One phenylalanine stands out on the target, an N-acetyltransferase from Pseudomonadota: it sits in a strand and meets both the framework and the CDR3 loop of our starting nanobody.

The target sequence is: MQIAQATSENARAVAEIHVAAWRAAYRSIVPDDYLASLSIERREAKWSECIAAGDPTLLAAKKAGVVQGWLSFGKCRDIGSHKSEAEVWAIYVSPTAWSTGVGHLLWLRAKELMLEKGFKSCSLWVFPQNERAIKFYRSIGFAHDGAAAKNFELGGVLLQEVRFVSQFCY

The starting nanobody is: QVQLQESGGGLVQAGGSLRLSCAGSGRISIVDSMAWFRQAPGKEREFVSSIRFPGGTTVYRDSVKGRFTIARDNAANAVYLQMNSLKPEDTAVYYCAARTFGTPLDYWGQGTQVTVSS

Predicted structure:
Amino acid sequence: MQIAQATSENARAVAEIHVAAWRAAYRSIVPDDYLASLSIERREAKWSECIAAGDPTLLAAKKAGVVQGWLSFGKCRDIGSHKSEAEVWAIYVSPTAWSTGVGHLLWLRAKELMLEKGFKSCSLWVFPQNERAIKFYRSIGFAHDGAAAKNFELGGVLLQEVRFVSQFCY
Amino acid sequence: QVQLQESGGGLVQAGGSLRLSCAGSGRISIVDSMAWFRQAPGKEREFVSSIRFPGGTTVYRDSVKGRFTIARDNAANAVYLQMNSLKPEDTAVYYCAARTFGTPLDYWGQGTQVTVSS
């Protein structure tokens, strides 16, 4: 398994995993008709732009040239955040590669890069109903930090996410 | 990055109208939807309205339905909130927000004050 920054040739695979992971992970949380409306082509176009810009940082995990998962991170986007705070913007592993350690490897490489860039902490937002993801985030050193939940609208319903934080210690 | 700037707030008497504007700049092509939220002093920020860019589907908070209209102007990279039949309980700071393909809403504007007097 090799972890490296994604290239333009990876944009399709990133988009395919994005859509597949959403449909697998968010069934019963996100409305079915919204999940059915997701477009691989539209996601590919958006990821191609991000890769070309180099922002956010996008890491791909590859096994024999095949992308198994990816992680994007950058500066924290929360209102009032400090420049030393990073955020995992998204992390998705192909459903066929779940429980194989791909997510952990992606996180270790991302954390290494965050430390090199001078970040002191990292946050992420997760649906509280996503028990699998929460179990994973706790296992890699994230904890719910008590911040107010974020409310938003998706597919005609109001949803909430909660924040998890990892403080980087020396 | 996406930057958002709200405008069009102000003081208006009950029953009046205001039109809020949210201008977007930067990598607007990655935006999937835009929304308006509002926050009165001492209260949580609450959803008002949204528009999804694919298909143009709109959603409204029940208390504003029929009075508020959200619309997108692709040429101006802007989203508008037409607010009619305003009530004192509509008094709040109104925030524009944009969602890309992640969760939650990823970018926020600075807010614009709307004050409705009796």
């Amino acid at each position: 398994m090799q972890i490296a920054q994604a290239t333009s040739e990876n944009a399709r695979a990133v988009a395919e995993i994005h859509v597949a992971a959403w449909r697998a992970a968010y069934r019963s949380i996100v409305p079915d008709d919204y999940l059915a409306s997701l477009s691989i082509e539209r996601r590919e176009a958006k990821w191609s732009e991000c890769i070309a810009a180099g922002d956010p940082t996008l890491l791909a995990a590859k096994k024999a040239g095949v992308v198994q998962g990816w992680l994007s991170f950058g500066k924290c986007r929360d209102i009032g955040s400090h420049k030393s705070e990073a955020e995992v913007w998204a992390i998705y592993v192909s459903p066929t590669a779940w429980s194989t350690g791909v997510g952990h490897l992606l996180w270790l490489r991302a954390k290494e890069l965050m430390l090199e860039k001078g970040f002191k902490s990292c946050s992420l937002w997760v649906f509280p109903q996503n028990e699998r993801a929460i179990k994973f985030y706790r296992s890699i050193g994230f904890a719910h930090d008590g911040a107010a939940a974020k409310n938003f609208e998706l597919g005609g319903v109001l949803l909430q996410e909660v924040r998890f934080v990892s403080q980087f210690c020396y | 990055q996406v930057q958002l700037q709200e405008s069009g707030g102000g003081l208006v008497q009950a029953g009046g109208s205001l039109r809020l504007s949210c201008a977007g700049s930067g990598r607007i092509s990655i935006v999937d939807s835009m929304a308006w939220f509002r926050q009165a002093p001492g209260k949580e920020r609450e959803f008002v309205s949204s528009i999804r860019f694919p298909g143009g589907t709109t959603v409204y908070r029940d208390s504003v339905k029929g009075r508020f209209t959200i619309a997108r102007d692709n040429a101006a990279n802007a989203v508008y909130l037409q607010m009619n039949s305003l009530k004192p309980e509509d008094t709040a700071v109104y925030y524009c927000a944009a969602r890309t393909f992640g969760t939650p809403l990823d970018y926020w504007g600075q807010g614009t004050q709307v004050t409705v007097s009796s």

That phenylalanine is target F152. Numbering runs sequentially along each chain, not by an antibody scheme. All structures and binding effects here are model predictions, and experiments might disagree. Every mutation is in the nanobody, and each mutant is compared with its parent, the best design so far.

## T100R

T100 in CDR3 only grazes target R77. T100R is expected to weaken binding greatly. The mutant has no reliable pose, so repulsion between the arginines is only a guess.

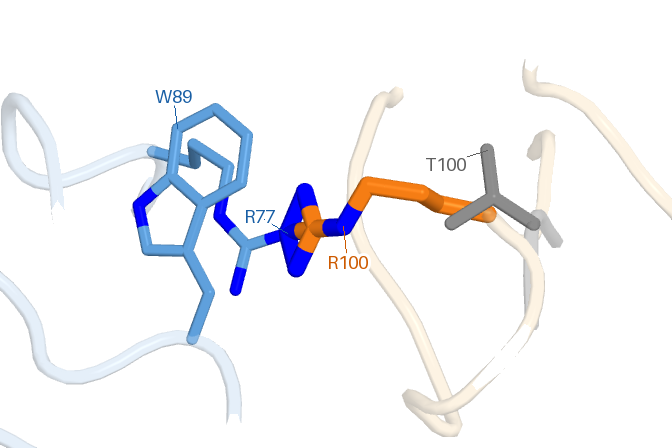
T100R near target R77 and W89, with the old side chain gray, the new one orange and target residues blue. Here and below, any dashes link polar atoms that lie close in one sampled model; only those that persist from model to model count as bonds in the text.

## V59P/Y107W

V59 in CDR2 rests against target E153, and Y107 in CDR3 against target R77. The predicted binding outcome for V59P/Y107W is a loss. The complex cannot be modelled with confidence, and neither mutation can be singled out.

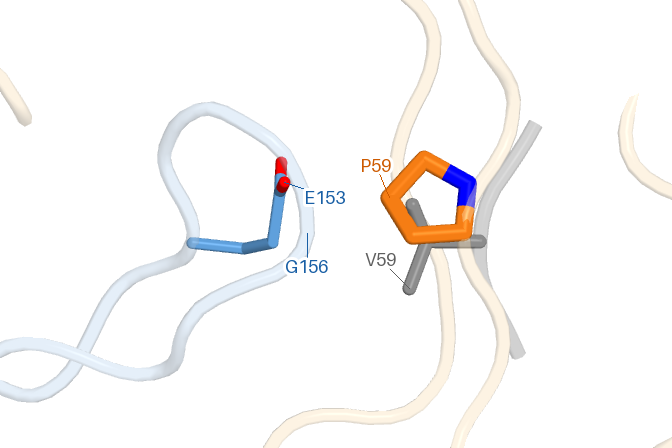
V59P with target E153 and G156.

## L105G/D106G

In CDR3, L105 packs against target F152, and D106 forms a salt bridge with target R77. Given L105G/D106G, the mutant is expected to surpass the parent in binding. Both side-chain interactions go, but the G105 backbone hydrogen-bonds to target E161, and binder R99 gains a salt bridge to the same glutamate. Glycine's flexibility probably lets the loop settle differently. The pair is carried forward.

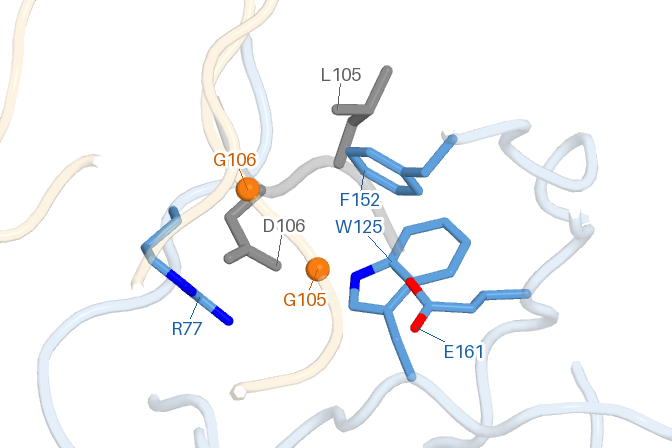
L105G/D106G with target R77, W125, F152 and E161, the old binder overlaid on the new pose.

## S50D

S50 in CDR2 hydrogen-bonds to target E153. S50D is expected to weaken binding. The aspartate still touches E153, but a hydrogen bond has given way to neighbouring negative charges, which likely repel.

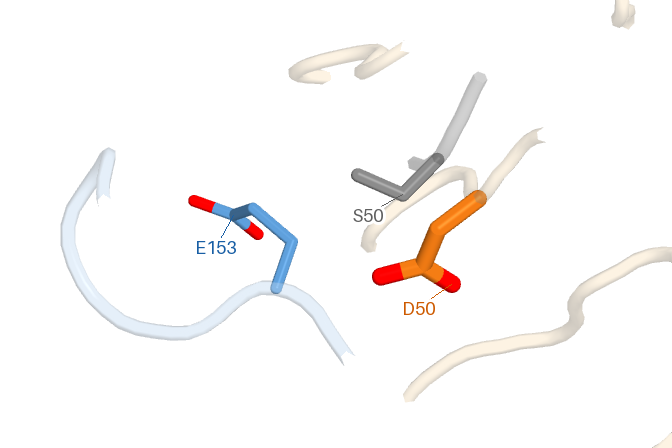
S50D with target E153.

## P104L

P104 in CDR3 lies against target W125, and its backbone hydrogen-bonds to target R77. Relative to the parent, the computed binding outcome for P104L is a gain. Leucine keeps both contacts and adds target W22, V126, F127 and E161. It seems to fill a largely hydrophobic pocket that proline cannot reach into. L104 joins the parent.

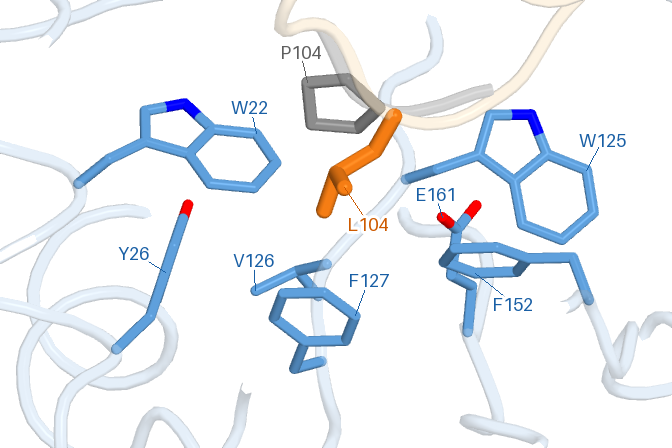
P104L with target W22, W125, V126, F127 and E161.

## P54D/G105L

P54 in CDR2 packs against target R42, while the G105 backbone bonds to target E161. Given P54D/G105L, the mutant is expected to fall far short of the parent in binding. D54 touches R42 without forming a salt bridge, and L105 merely brushes target K150. Both G105's hydrogen bond and binder R99's salt bridge to E161 disappear, a plausible cause, though P54D may contribute.

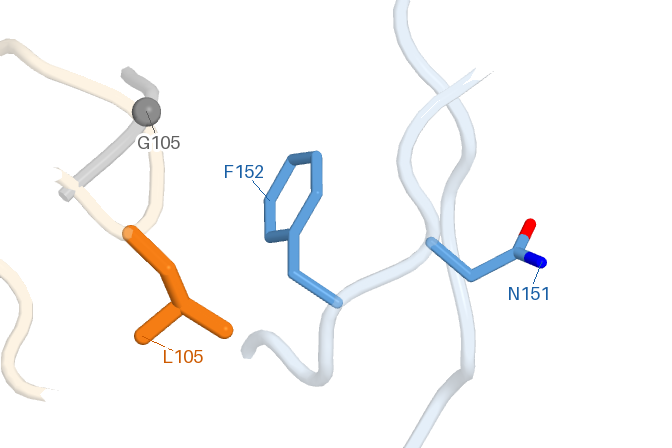
G105L with target N151 and F152, the old binder overlaid on the new pose.

## I30F/L104V

I30 in CDR1 contacts target W89, and L104 occupies the pocket around target W125. I30F/L104V is expected to weaken binding sharply. F30 lies against target C50 instead. V104 retains target W125 and E161 but loses W22, V126 and F127, and the bonds from binder R99 and G105 to E161 break. Valine may be too short, although its effect is not isolated.

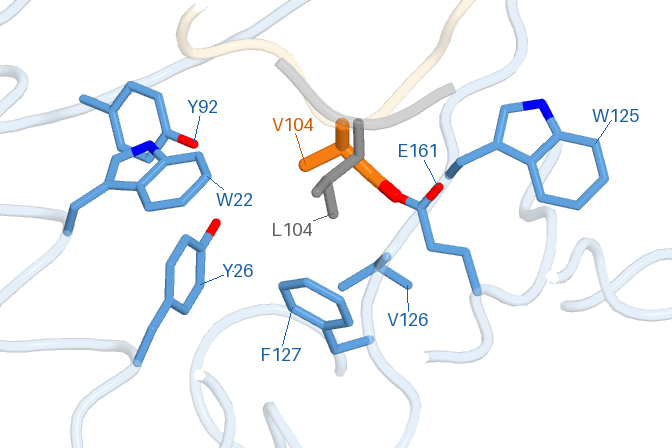
L104V with target W22, W125, V126, F127 and E161.

## S29K/D32Q

In CDR1, S29 hydrogen-bonds to target E49 and, through its backbone, to target K46. D32 forms salt bridges with target R42 and R43. For S29K/D32Q, the modelled binding outcome is a loss. K29 keeps only the backbone bond, and Q32 hardly reaches R43. Removing an acid and adding a base probably suits this positively charged helix poorly.

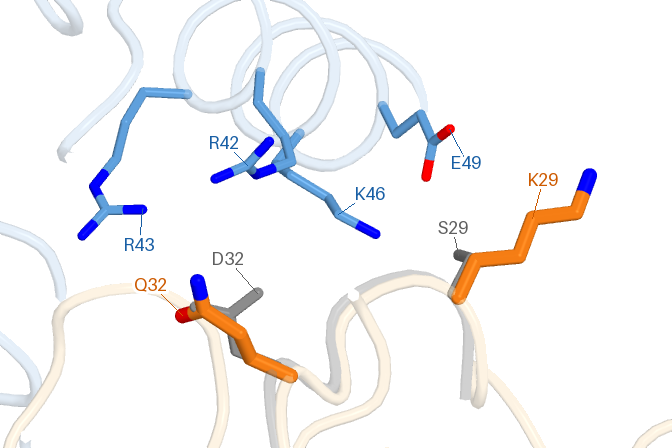
S29K/D32Q with target R42, R43, K46 and E49.

## F101W

F101 in CDR3 nestles among target H18, R43, K46, W47 and C50, all in helices. Given F101W, the mutant is expected to trail the parent in binding by a wide margin. Tryptophan keeps these neighbours except C50, while binder I30, S50 and P54 lose contacts. The larger ring may push the nanobody out of position.

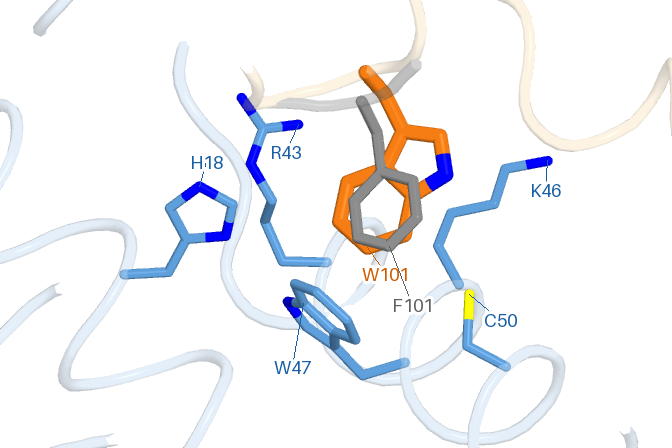
F101W with target H18, R43, K46, W47 and C50.

## G102Q

The backbone of G102 in CDR3 hydrogen-bonds to target H18 and W22. G102Q is expected to improve binding. Those bonds go, and glutamine packs against target W47. Elsewhere, binder A35 meets target F152, and binder D32 and R45 gain salt bridges to target K46 and D78, respectively. Some other contacts lapse, so the benefit may come from an overall resettling. Q102 is kept.

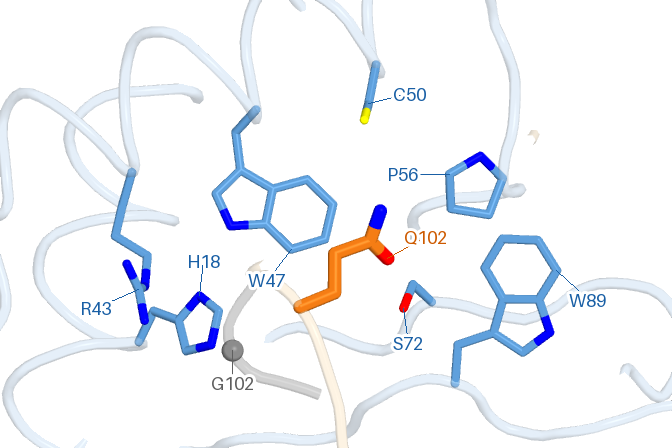
G102Q with target H18, R43, W47 and W89.

## Q102F/G105L

Q102 leans on target W47, and G105 makes its backbone bond to target E161. Against the parent, the predicted binding outcome for Q102F/G105L is a large loss. F102 adds target P56 and W89, while L105 trades E161 for target R77, W125 and K150. However, binder A35 leaves target F152, and framework R45 leaves target D78 and I79. The extra local packing apparently comes at the expense of the wider fit.

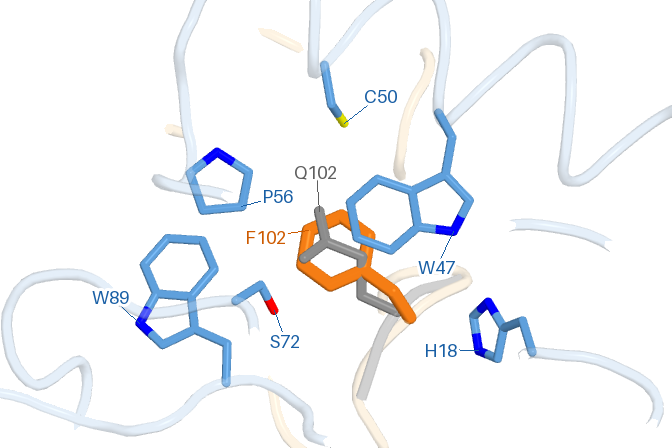
Q102F with target W47, P56 and W89.

## T100R on the current parent

T100 now has no steady contact with the target. Given T100R, the mutant is expected to bind far less well than the parent. Arginine reaches target W89, but binder A35, R45 and V59 lose their contacts with target F152, D78 and G156, respectively. Accommodating the long side chain may shift the whole nanobody.

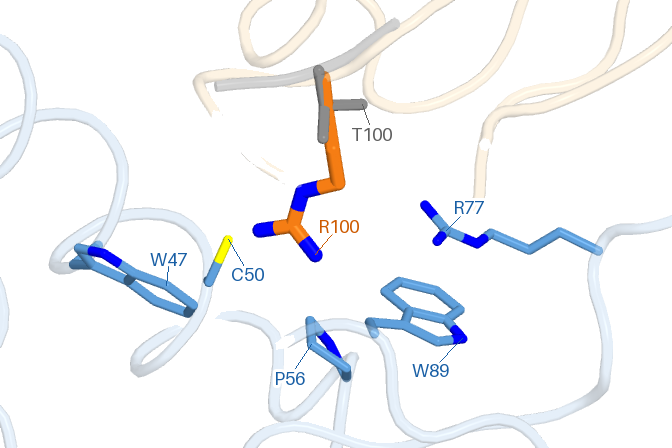
T100R with target W47, P56, R77 and W89.

## G105Y

G105 contacts target E161 through its backbone alone. G105Y is expected to weaken binding substantially. Tyrosine packs against target F152, but the E161 bond is gone, and binder A35 and R45 lose their hold. This single mutation agrees with the leucine-containing designs: a bulky side chain here seems to keep the backbone from E161.

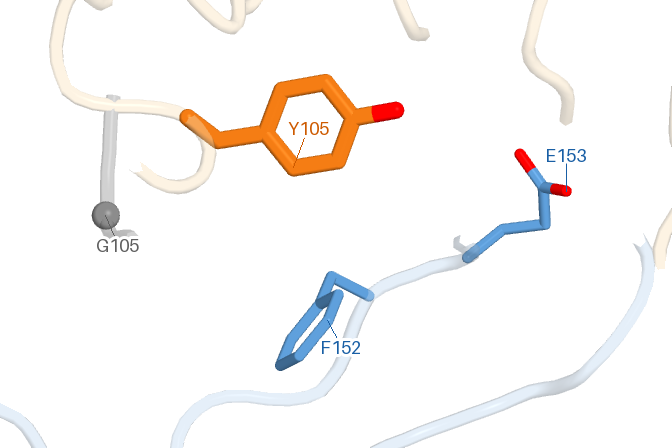
G105Y with target F152 and E153, the old binder overlaid on the new pose.

## S29T/T100R

S29 bonds to target K46 and E49, while T100 has no stable partner. The computed binding outcome for S29T/T100R is a heavy loss. T29 gives up E49, R100 lies against target P56 and W89, and the contacts of binder A35 and R45 again break. Since T100R alone is similarly costly, we learn little about threonine at 29.

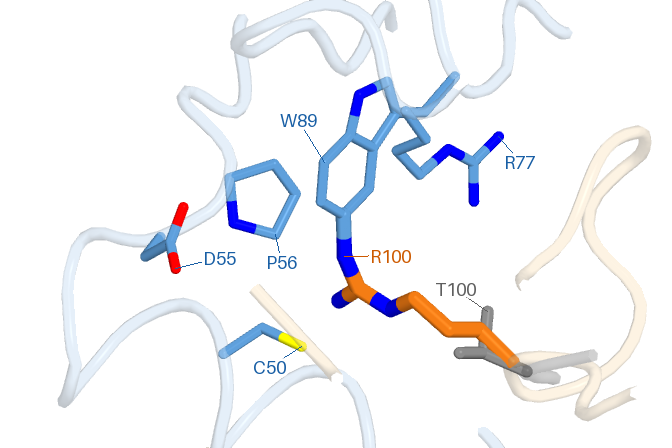
T100R with target D55, P56, R77 and W89.

## R99Y/L104P

R99 in CDR3 packs against target F152 and pairs with target E161, while L104 contacts target W125, V126, F127 and E161. Given R99Y/L104P, the mutant is expected to fall far below the parent in binding. No trustworthy pose emerges. Removing the charge and undoing the pocket filling could both matter.

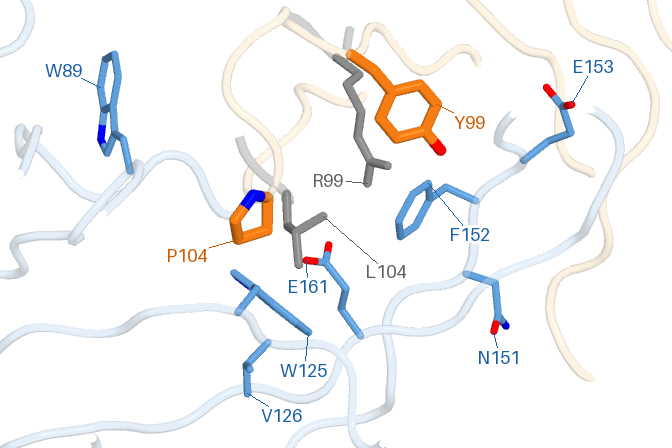
R99Y/L104P with target W125, V126, F152 and E161.

## What this target wants

The best design carries G102Q/P104L/L105G/D106G. It has a confidently modelled interface and is predicted to bind far better than the start.

Its sequence is: QVQLQESGGGLVQAGGSLRLSCAGSGRISIVDSMAWFRQAPGKEREFVSSIRFPGGTTVYRDSVKGRFTIARDNAANAVYLQMNSLKPEDTAVYYCAARTFQTLGGYWGQGTQVTVSS

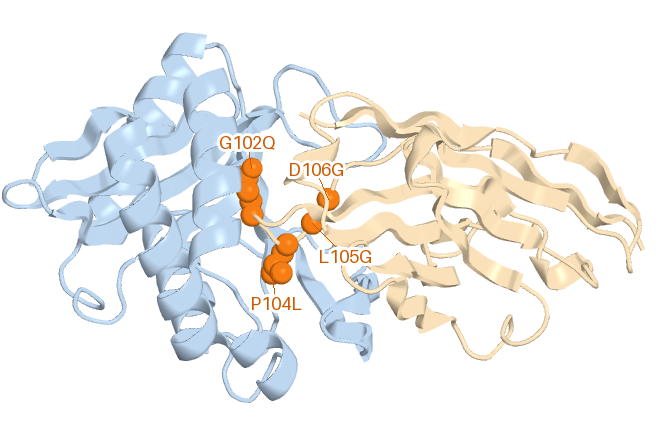
The final complex, with the target pale blue, the nanobody pale orange and side chains that differ from the start as orange spheres.

The predictions favor an interface built around CDR3: phenylalanine at 101 among the target's helices, glutamine at 102 against target W47, and leucine at 104 in the pocket of target W125, V126 and F127. They favor glycine at 105, adopted together with glycine at 106, so that its backbone and binder R99 can both engage target E161.

Around this core, binder A35, F37, A97 and R99 cover target F152. Complementary charges complete the modelled fit, with binder D32 facing target R42 and K46, binder R45 facing target D78, and binder R52 facing target E153.

The predictions disfavor arginine at 100, tryptophan at 101, bulk at 105 and an acid at 50. Proline at 104 is also less favored, as, on the weaker evidence of double mutants, are valine there and loss of the acid at 32. An added contact appears worthwhile only when the rest of the interface can still fit.